# Designing a nanobody against a HigA family antidote protein

The target is the addiction module antidote protein, HigA family, from Photobacterium.

Target sequence: MKNKPVAVGIILKEEFLEPMGITIVMLSEAMGVHRNTVSAIVNGKNINVTQAVLLASALGTSSEFWLNLQHNVDLWNARKMFEEVSKNIQAFDVNSLISNGYQ

Starting nanobody, numbered sequentially along the chain: QLQLVESGGGLVQPGGSLRLSCEASGFLVRNYAIYWYRQAPGKQRELVAFISAPGTTSYADSVKGRFTISRDNAKNTVYLQMNSLRPEDTAIYYCVTVNERGMIVVPYWGKGTPVTVSS

The two are predicted to dock like this:
């Protein structure tokens, strides 16, 4: 988890589209979406559950394959966001709360 | 064991038609994406068409409107109907499926079914 995970679209492009000769237009037809949707994914936009299912159906993978790739991206982003949010939050003084309750 | 066997190739004149078959054993074609590739002499392999597990289809620009991919689940077979054939369609045609990571199952690349379009 030290390195930023690869965007789902990079895996899609490098492991599926390029070696299999599938164009963005071909994939969009198989998924039943506008080609702009596929282009956005290839360019690094996060995928949602619906898009994961459509990718799986079109390409013959499980939905879990695509969801797990996106989950790794989401975990990395969440850790980065937690670090930023934590800098601005005053922590509860747990020791003070415990002491006052026993007193 | 998982297998795909192509058939139906042959010699045909320009403007003619052929129907290729890809019969599967060891798995059900309705659950898999099936791809047709072709390779002309001295050229790279190219994707021609595919049919997804739910049955949606997609085609390379060079064959759109002339080729139709279809599936017969009862015969566990995928077809490629090739109409208005041209000399540039001359190639060995292969059917393949992919695994979870999008890798083409290579064992059937050695045979294929040859198609020659010639006067």
């Amino acid at each position: 988890m030290k390195n930023k995970p690869v965007a789902v679209g990079i895996i899609l492009k490098e492991e599926f589209l390029e070696p299999m000769g599938i164009t963005i237009v071909m994939l969009s037809e198989a998924m039943g979406v506008h080609r702009n949707t596929v282009s956005a994914i290839v360019n690094g936009k996060n995928i949602n559950v619906t898009q994961a299912v459509l990718l799986a159906s079109a390409l013959g993978t499980s939905s879990e394959f695509w969801l797990n790739l996106q989950h790794n991206v989401d975990l990395w982003n969440a850790r980065k966001m937690f670090e930023e949010v934590s800098k601005n939050i005053q922590a509860f003084d747990v020791n003070s709360l415990i002491s006052n309750g026993y007193q | 064991q998982l297998q795909l066997v192509e058939s139906g190739g042959g010699l045909v004149q320009p403007g003619g038609s052929l129907r290729l078959s890809c019969e599967a054993s060891g798995f059900l074609v309705r659950n898999y994406a099936i791809y047709w590739y072709r390779q002309a002499p001295g050229k790279q392999r190219e994707l021609v068409a595919f049919i997804s597990a739910p049955g949606t289809t997609s085609y390379a620009d060079s064959v759109k409107g002339r080729f139709t991919i279809s599936r017969d689940n009862a015969k566990n077979t995928v077809y490629l109907q090739m109409n208005s054939l041209r000399p540039e369609d001359t190639a060995i045609y292969y059917c393949v499926t992919v695994n979870e990571r999008g890798m083409i199952v290579v064992p059937y690349w050695g045979k294929g079914t040859p198609v020659t379009v010639s006067s």

Every structure and binding outcome here is a computed prediction, with no laboratory measurement behind it.

## 1. Val98Phe

Val98, in the binder's CDR3 loop, rests against target Met20. What is the binding consequence of Val98Phe?

Greatly reduced predicted binding. The mutant has no reliable pose to inspect, but a rigid aromatic ring may fit poorly where the branched aliphatic side chain sits. The starting design remains the running best.

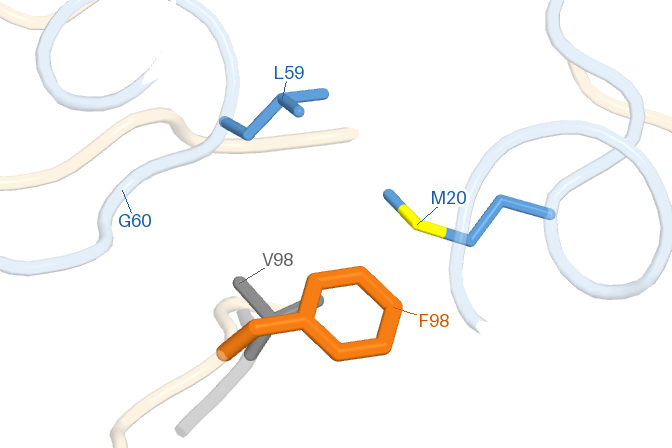
Val98Phe, with the old side chain in gray, the new one in orange and target Met20, Leu59 and Gly60 in blue. These views use one predicted model apiece and draw its polar contacts as dashes; the text goes by what most predictions agree on, which may be fewer bonds.

## 2. Glu100Arg

Binder Glu100, also in CDR3, hydrogen-bonds to Ser62 in a target loop. Is the Glu100Arg mutant worse at binding than the running best?

Yes, it is predicted to be far worse, and it is dropped. Its placement on the target is uncertain. Arginine reverses the charge and replaces a hydrogen-bond acceptor with a longer donor, which probably suits Ser62 badly.

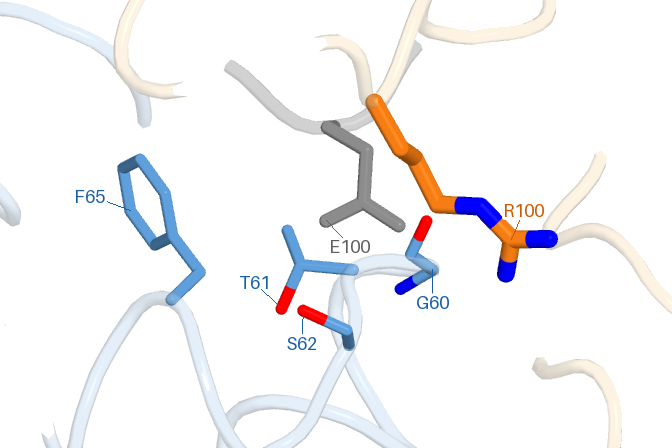
Glu100Arg beside target Gly60, Thr61, Ser62 and Phe65.

## 3. Ser58Ala

In CDR2, binder Ser58 touches target Met26 and hydrogen-bonds to its backbone and to target Glu29. What does Ser58Ala do to binding?

It strengthens predicted binding, and the mutant becomes the running best. Alanine gives up the hydrogen bonds but stays against Met26. This face of the target helix seems to prefer a nonpolar neighbor, perhaps because the hydroxyl's bonds do not repay the cost of shedding water.

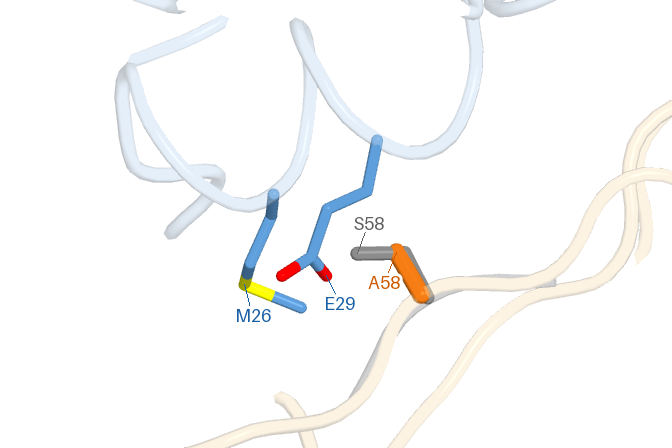
Ser58Ala next to target Met26 and Glu29.

## 4. Ser52Ile

Ser52 in the binder's CDR2 lies against target Ala58. Good or bad for binding: Ser52Ile?

Bad, by prediction, so serine stays. Isoleucine reaches target Ala30 and Ser57 as well as Ala58. However, binder Thr56 loses its hydrogen bond to the Ala30 backbone, and binder Tyr35 switches its backbone partner from target Leu59 to Ala58. The added bulk appears to push neighbors out of position.

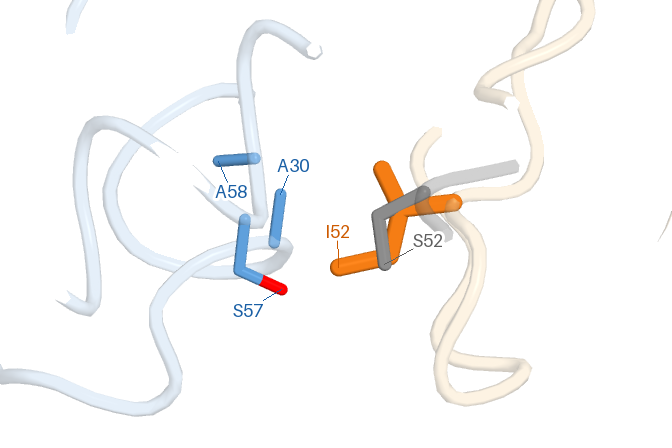
Ser52Ile among target Ala30, Ser57 and Ala58.

## 5. Tyr35Phe

Binder Tyr35, in CDR1, leans on target Met20 and hydrogen-bonds to the backbone of target Leu59. Would swapping in Tyr35Phe be an upgrade for binding?

No, a large predicted downgrade, and tyrosine is retained. No dependable binding arrangement emerges. Since phenylalanine lacks only the hydroxyl, the bond to Leu59 is probably an important anchor.

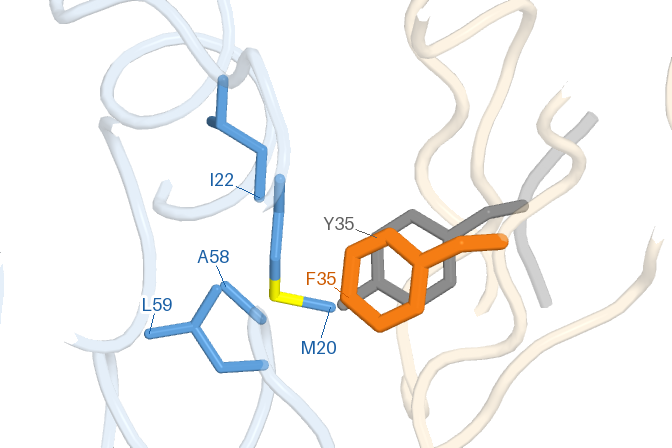
Tyr35Phe with target Met20, Ile22, Ala58 and Leu59.

## 6. Ala58Val

The alanine now at binder position 58 contacts target Met26. What is the binding consequence of Ala58Val?

Greatly enhanced predicted binding, making this the running best. Valine spans target Met26, Glu29 and Ala30, and binder Glu100 gains a hydrogen bond to the target's Ser62 backbone. Binder Phe50 loses touch with target Ile22 and Met26, and binder Thr56 loses its bond to Ala30. Fuller nonpolar coverage of the helix apparently outweighs those losses.

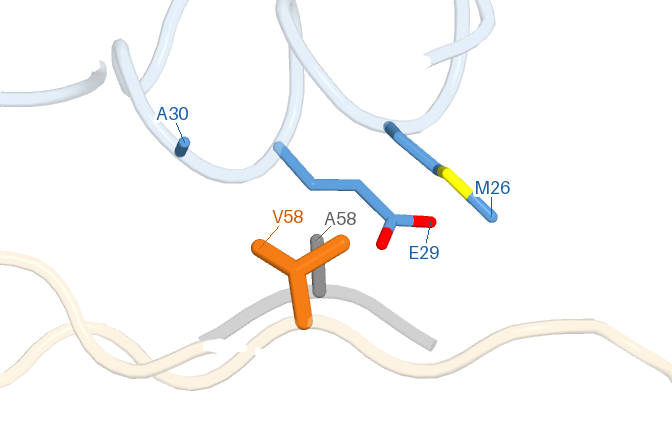
Ala58Val alongside target Met26, Glu29 and Ala30.

## 7. Phe50Gln

Phe50 in the binder's CDR2 now rests only on target Ala30. Is the Phe50Gln mutant worse at binding than the running best?

Yes, far worse in the prediction, so phenylalanine stays. The mutant cannot be placed with confidence. The ring may fill hydrophobic space that a flexible, polar amide cannot, despite its modest direct contact.

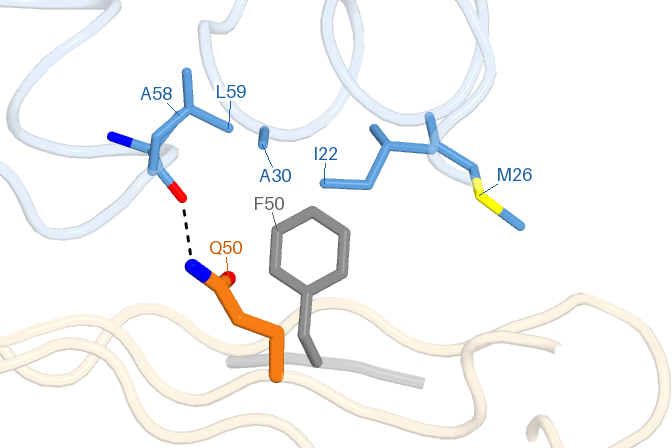
Phe50Gln near target Ile22, Met26, Ala30, Ala58 and Leu59.

## 8. Glu100Gln

Binder Glu100 now hydrogen-bonds to both the backbone and side chain of target Ser62 and touches target Phe65. What does Glu100Gln do to binding?

It strengthens modelled binding and is carried forward. Glutamine keeps the Ser62 bonds and lies against target Thr61 instead of Phe65. Elsewhere, binder Ala53 gains a backbone-to-backbone hydrogen bond with target Ser57, and binder Met103 meets target Phe65 and Asn68. A neutral amide probably costs less to bury than a carboxylate.

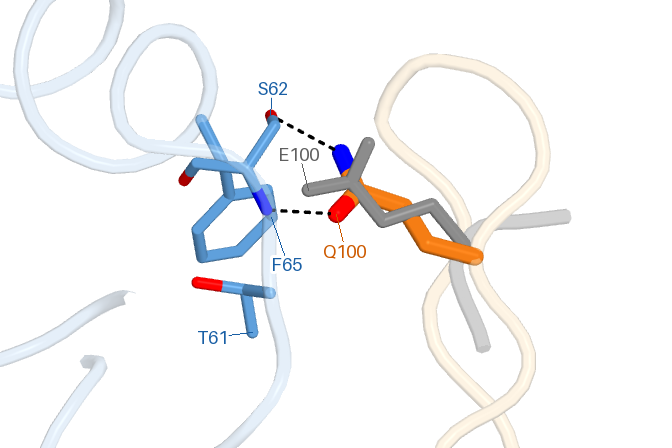
Glu100Gln beside target Thr61, Ser62 and Phe65.

## 9. Tyr35Val

Binder Tyr35 still bridges target Met20 and the Leu59 backbone. Good or bad for binding: Tyr35Val?

Very bad, as computed, and the running best stands. The mutant finds no convincing pose. Valine has neither ring nor hydroxyl, so it presumably cannot reach across this site or supply the hydrogen bond.

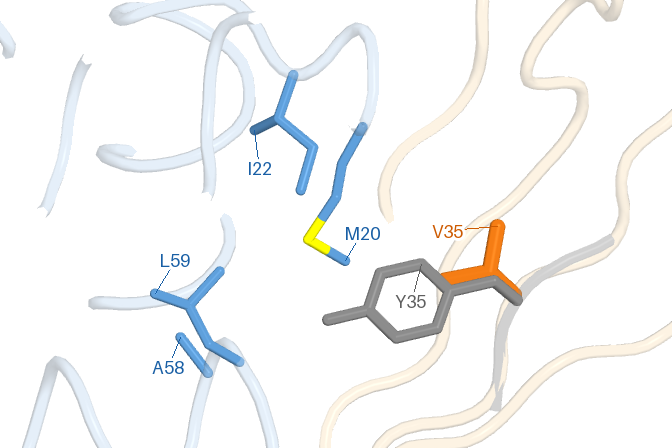
Tyr35Val laid onto the earlier design's pose, with target Met20, Ile22, Ala58 and Leu59.

## 10. Val98Leu

In the running best, binder Val98 sits against target Gly60. Would swapping in Val98Leu be an upgrade for binding?

Yes, a predicted upgrade, and it joins the running best. Leucine contacts target Phe16 and Met20 instead, while binder Gln100 loses its contact with target Thr61. A slightly longer aliphatic side chain seems to reach this hydrophobic patch without the awkward shape of a ring.

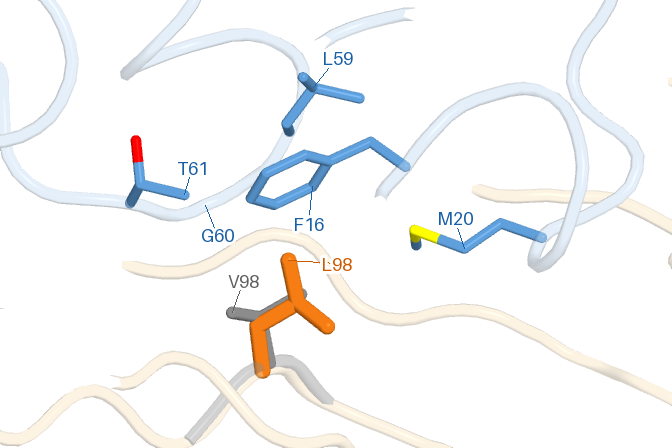
Val98Leu with target Phe16, Met20, Leu59, Gly60 and Thr61.

## 11. Gln100Lys

Binder Gln100 holds target Ser62 through backbone and side-chain hydrogen bonds. What is the binding consequence of Gln100Lys?

Sharply reduced predicted binding, so glutamine stays. Lysine lies along target Gly60 and Thr61 without bonding to Ser62, and binder Met103 loses contact with target Leu69. Like arginine, lysine is positive and its side chain cannot accept a hydrogen bond, which likely explains both results.

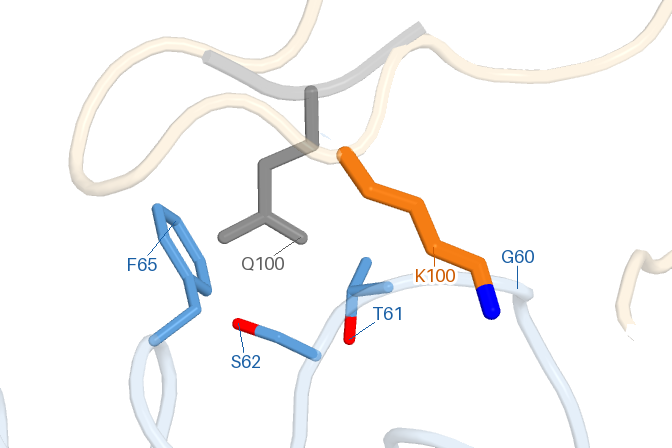
Gln100Lys next to target Gly60, Thr61, Ser62 and Phe65.

## 12. Val105Met

Val105 in the binder's CDR3 nestles against target Phe16, Thr61 and Phe65. Is the Val105Met mutant worse at binding than the running best?

Yes, it is predicted to be worse and is set aside. Methionine touches the same residues, binder Lys64 gains a salt bridge with target Glu29, and binder Gln100 meets Phe65. These contacts do not explain the decline, though immobilizing a more flexible side chain may carry a cost.

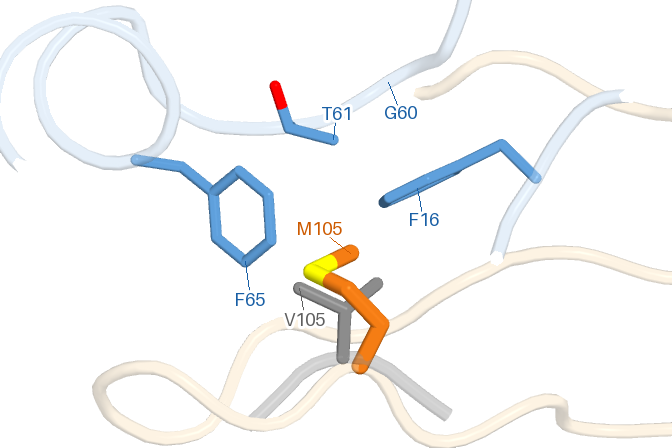
Val105Met among target Phe16, Gly60, Thr61 and Phe65.

## 13. Val58Arg

Binder Val58 covers Met26, Glu29 and Ala30 on the target helix. What does Val58Arg do to binding?

It greatly weakens predicted binding, and valine is kept. Arginine lies against Glu29, forming a salt bridge with it and a hydrogen bond to its backbone, but leaves Met26 and Ala30. The charge pair seems a poor trade for compact nonpolar packing.

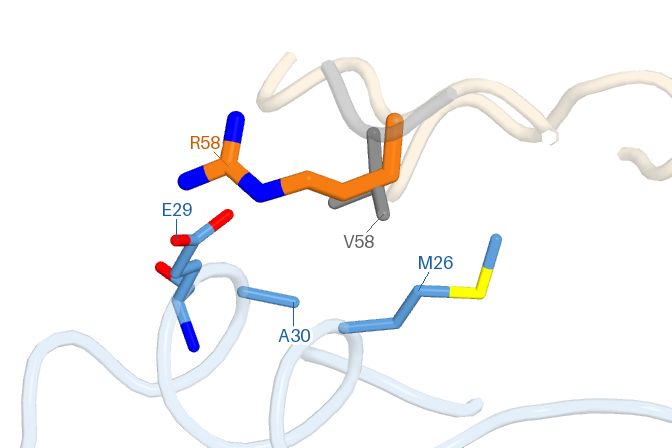
Val58Arg alongside target Met26, Glu29 and Ala30.

## 14. Thr56Val

Thr56 in the binder's CDR2 touches target Ala30. Good or bad for binding: Thr56Val?

Neither: predicted binding is about the same, and threonine stays. Valine has a similar shape and makes the same contact. The threonine no longer hydrogen-bonds to the target in the running best, so losing its hydroxyl probably matters little.

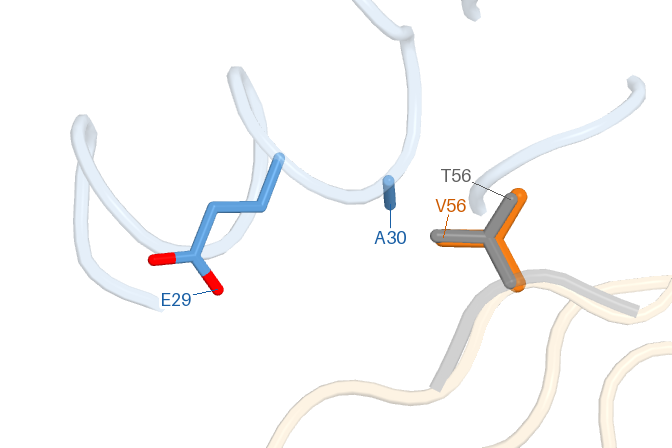
Thr56Val near target Glu29 and Ala30.

## 15. Ala33Tyr

Binder Ala33, in CDR1, sits against target Leu59. Would swapping in Ala33Tyr be an upgrade for binding?

No, a steep predicted downgrade, and alanine remains. The modelled complex is too uncertain to read contacts from. A space suited to a methyl group plausibly has no room for a tyrosine ring.

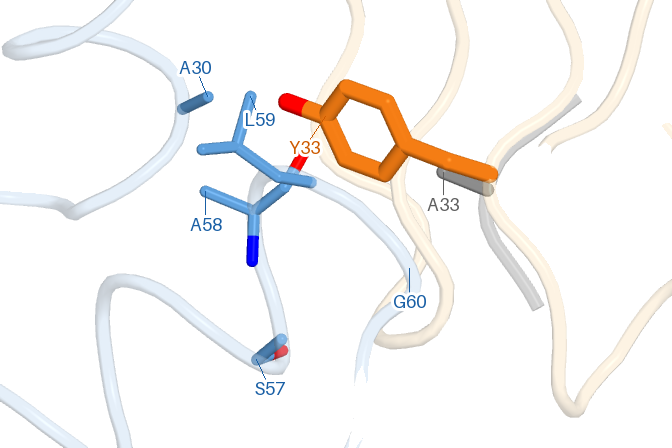
Ala33Tyr with target Ala30, Ser57, Ala58, Leu59 and Gly60.

## 16. Phe50Asn

Binder Phe50 still leans on target Ala30. What is the binding consequence of Phe50Asn?

Much reduced predicted binding, leaving the running best unchanged. Asparagine only grazes target Ala58, and binder Ala33, Leu47 and Ser52 lose contact with target Leu59, Ile22 and Ala58, respectively. Together with the glutamine mutant, this suggests that the large hydrophobic ring supports the packing around it.

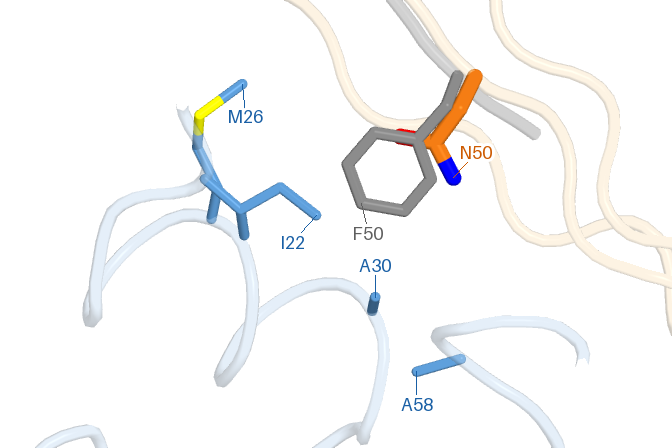
Phe50Asn near target Ile22, Met26, Ala30 and Ala58.

## 17. Leu98Trp

Binder Leu98 fits against target Phe16 and Met20. Is the Leu98Trp mutant worse at binding than the running best?

Yes, it is computed to be worse, so leucine stays. Tryptophan keeps Met20 but trades Phe16 for target Pro19. Binder Leu47, Lys64 and Gln100 gain contacts, yet binder Tyr35 loses its hydrogen bond to target Leu59, and binder Ala33 and Ser52 part from target Leu59 and Ala58. The ring probably shifts the binder away from that anchor.

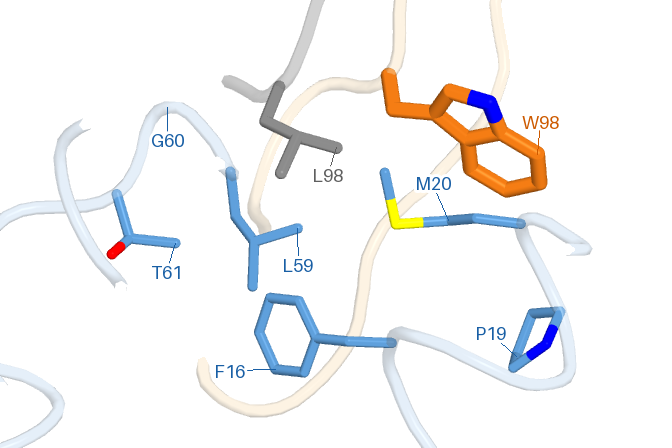
Leu98Trp with target Phe16, Pro19, Met20, Leu59, Gly60 and Thr61.

## 18. Tyr59Met

Tyr59 in the binder's CDR2 only brushes target Met26. What does Tyr59Met do to binding?

Nothing notable; predicted binding holds steady, and tyrosine is retained. Methionine makes the same glancing contact, suggesting that this side chain contributes little to the interface.

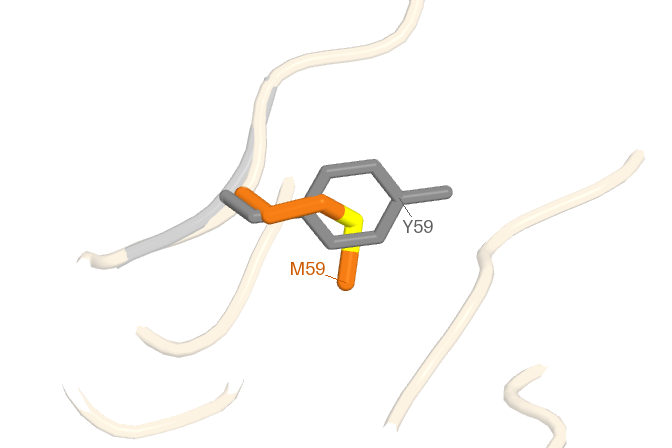
Tyr59Met, with no target residue close enough to be drawn.

## The best design

The overall best carries Ser58Val + Val98Leu + Glu100Gln, with position 58 passing through alanine. It has a confidently modelled interface and is predicted to bind far better than the starting nanobody.

Its sequence: QLQLVESGGGLVQPGGSLRLSCEASGFLVRNYAIYWYRQAPGKQRELVAFISAPGTTVYADSVKGRFTISRDNAKNTVYLQMNSLRPEDTAIYYCVTLNQRGMIVVPYWGKGTPVTVSS

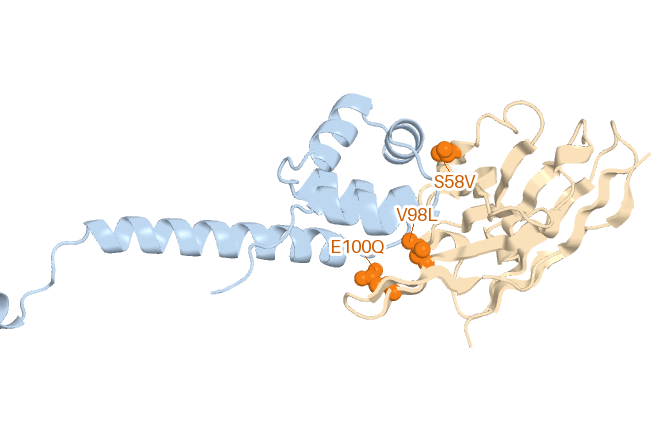
The whole final complex, with the target in pale blue, the binder in pale orange and the side chains that differ from the start as orange spheres.

## What this target wants from a binder

The predictions favor well-fitted hydrophobic side chains, held in place by selected hydrogen bonds. Among the residues tried, valine does best at binder position 58, against target Met26, Glu29 and Ala30, and leucine does best at 98, against target Phe16 and Met20. Binder position 50 favors its large nonpolar ring, while Ala33, Ser52 and Val105 fare better than their larger replacements.

The favored polar anchors are binder Tyr35, whose hydroxyl reaches the target's Leu59 backbone, and a neutral amide at binder position 100, bonded to target Ser62. Framework Tyr37 and Leu47 and CDR3 Met103 also contact the target, though no mutant tests them. Binder positions 56 and 59 tolerate the substitutions tried, without gain.

On the binder, the predictions argue against positive charge at 58 or 100, aromatic rings at 33 or 98, polar amides at 50 and removal of the Tyr35 hydroxyl. Extra contacts alone are a poor guide, since they can accompany weaker predicted binding, particularly when an existing anchor is displaced.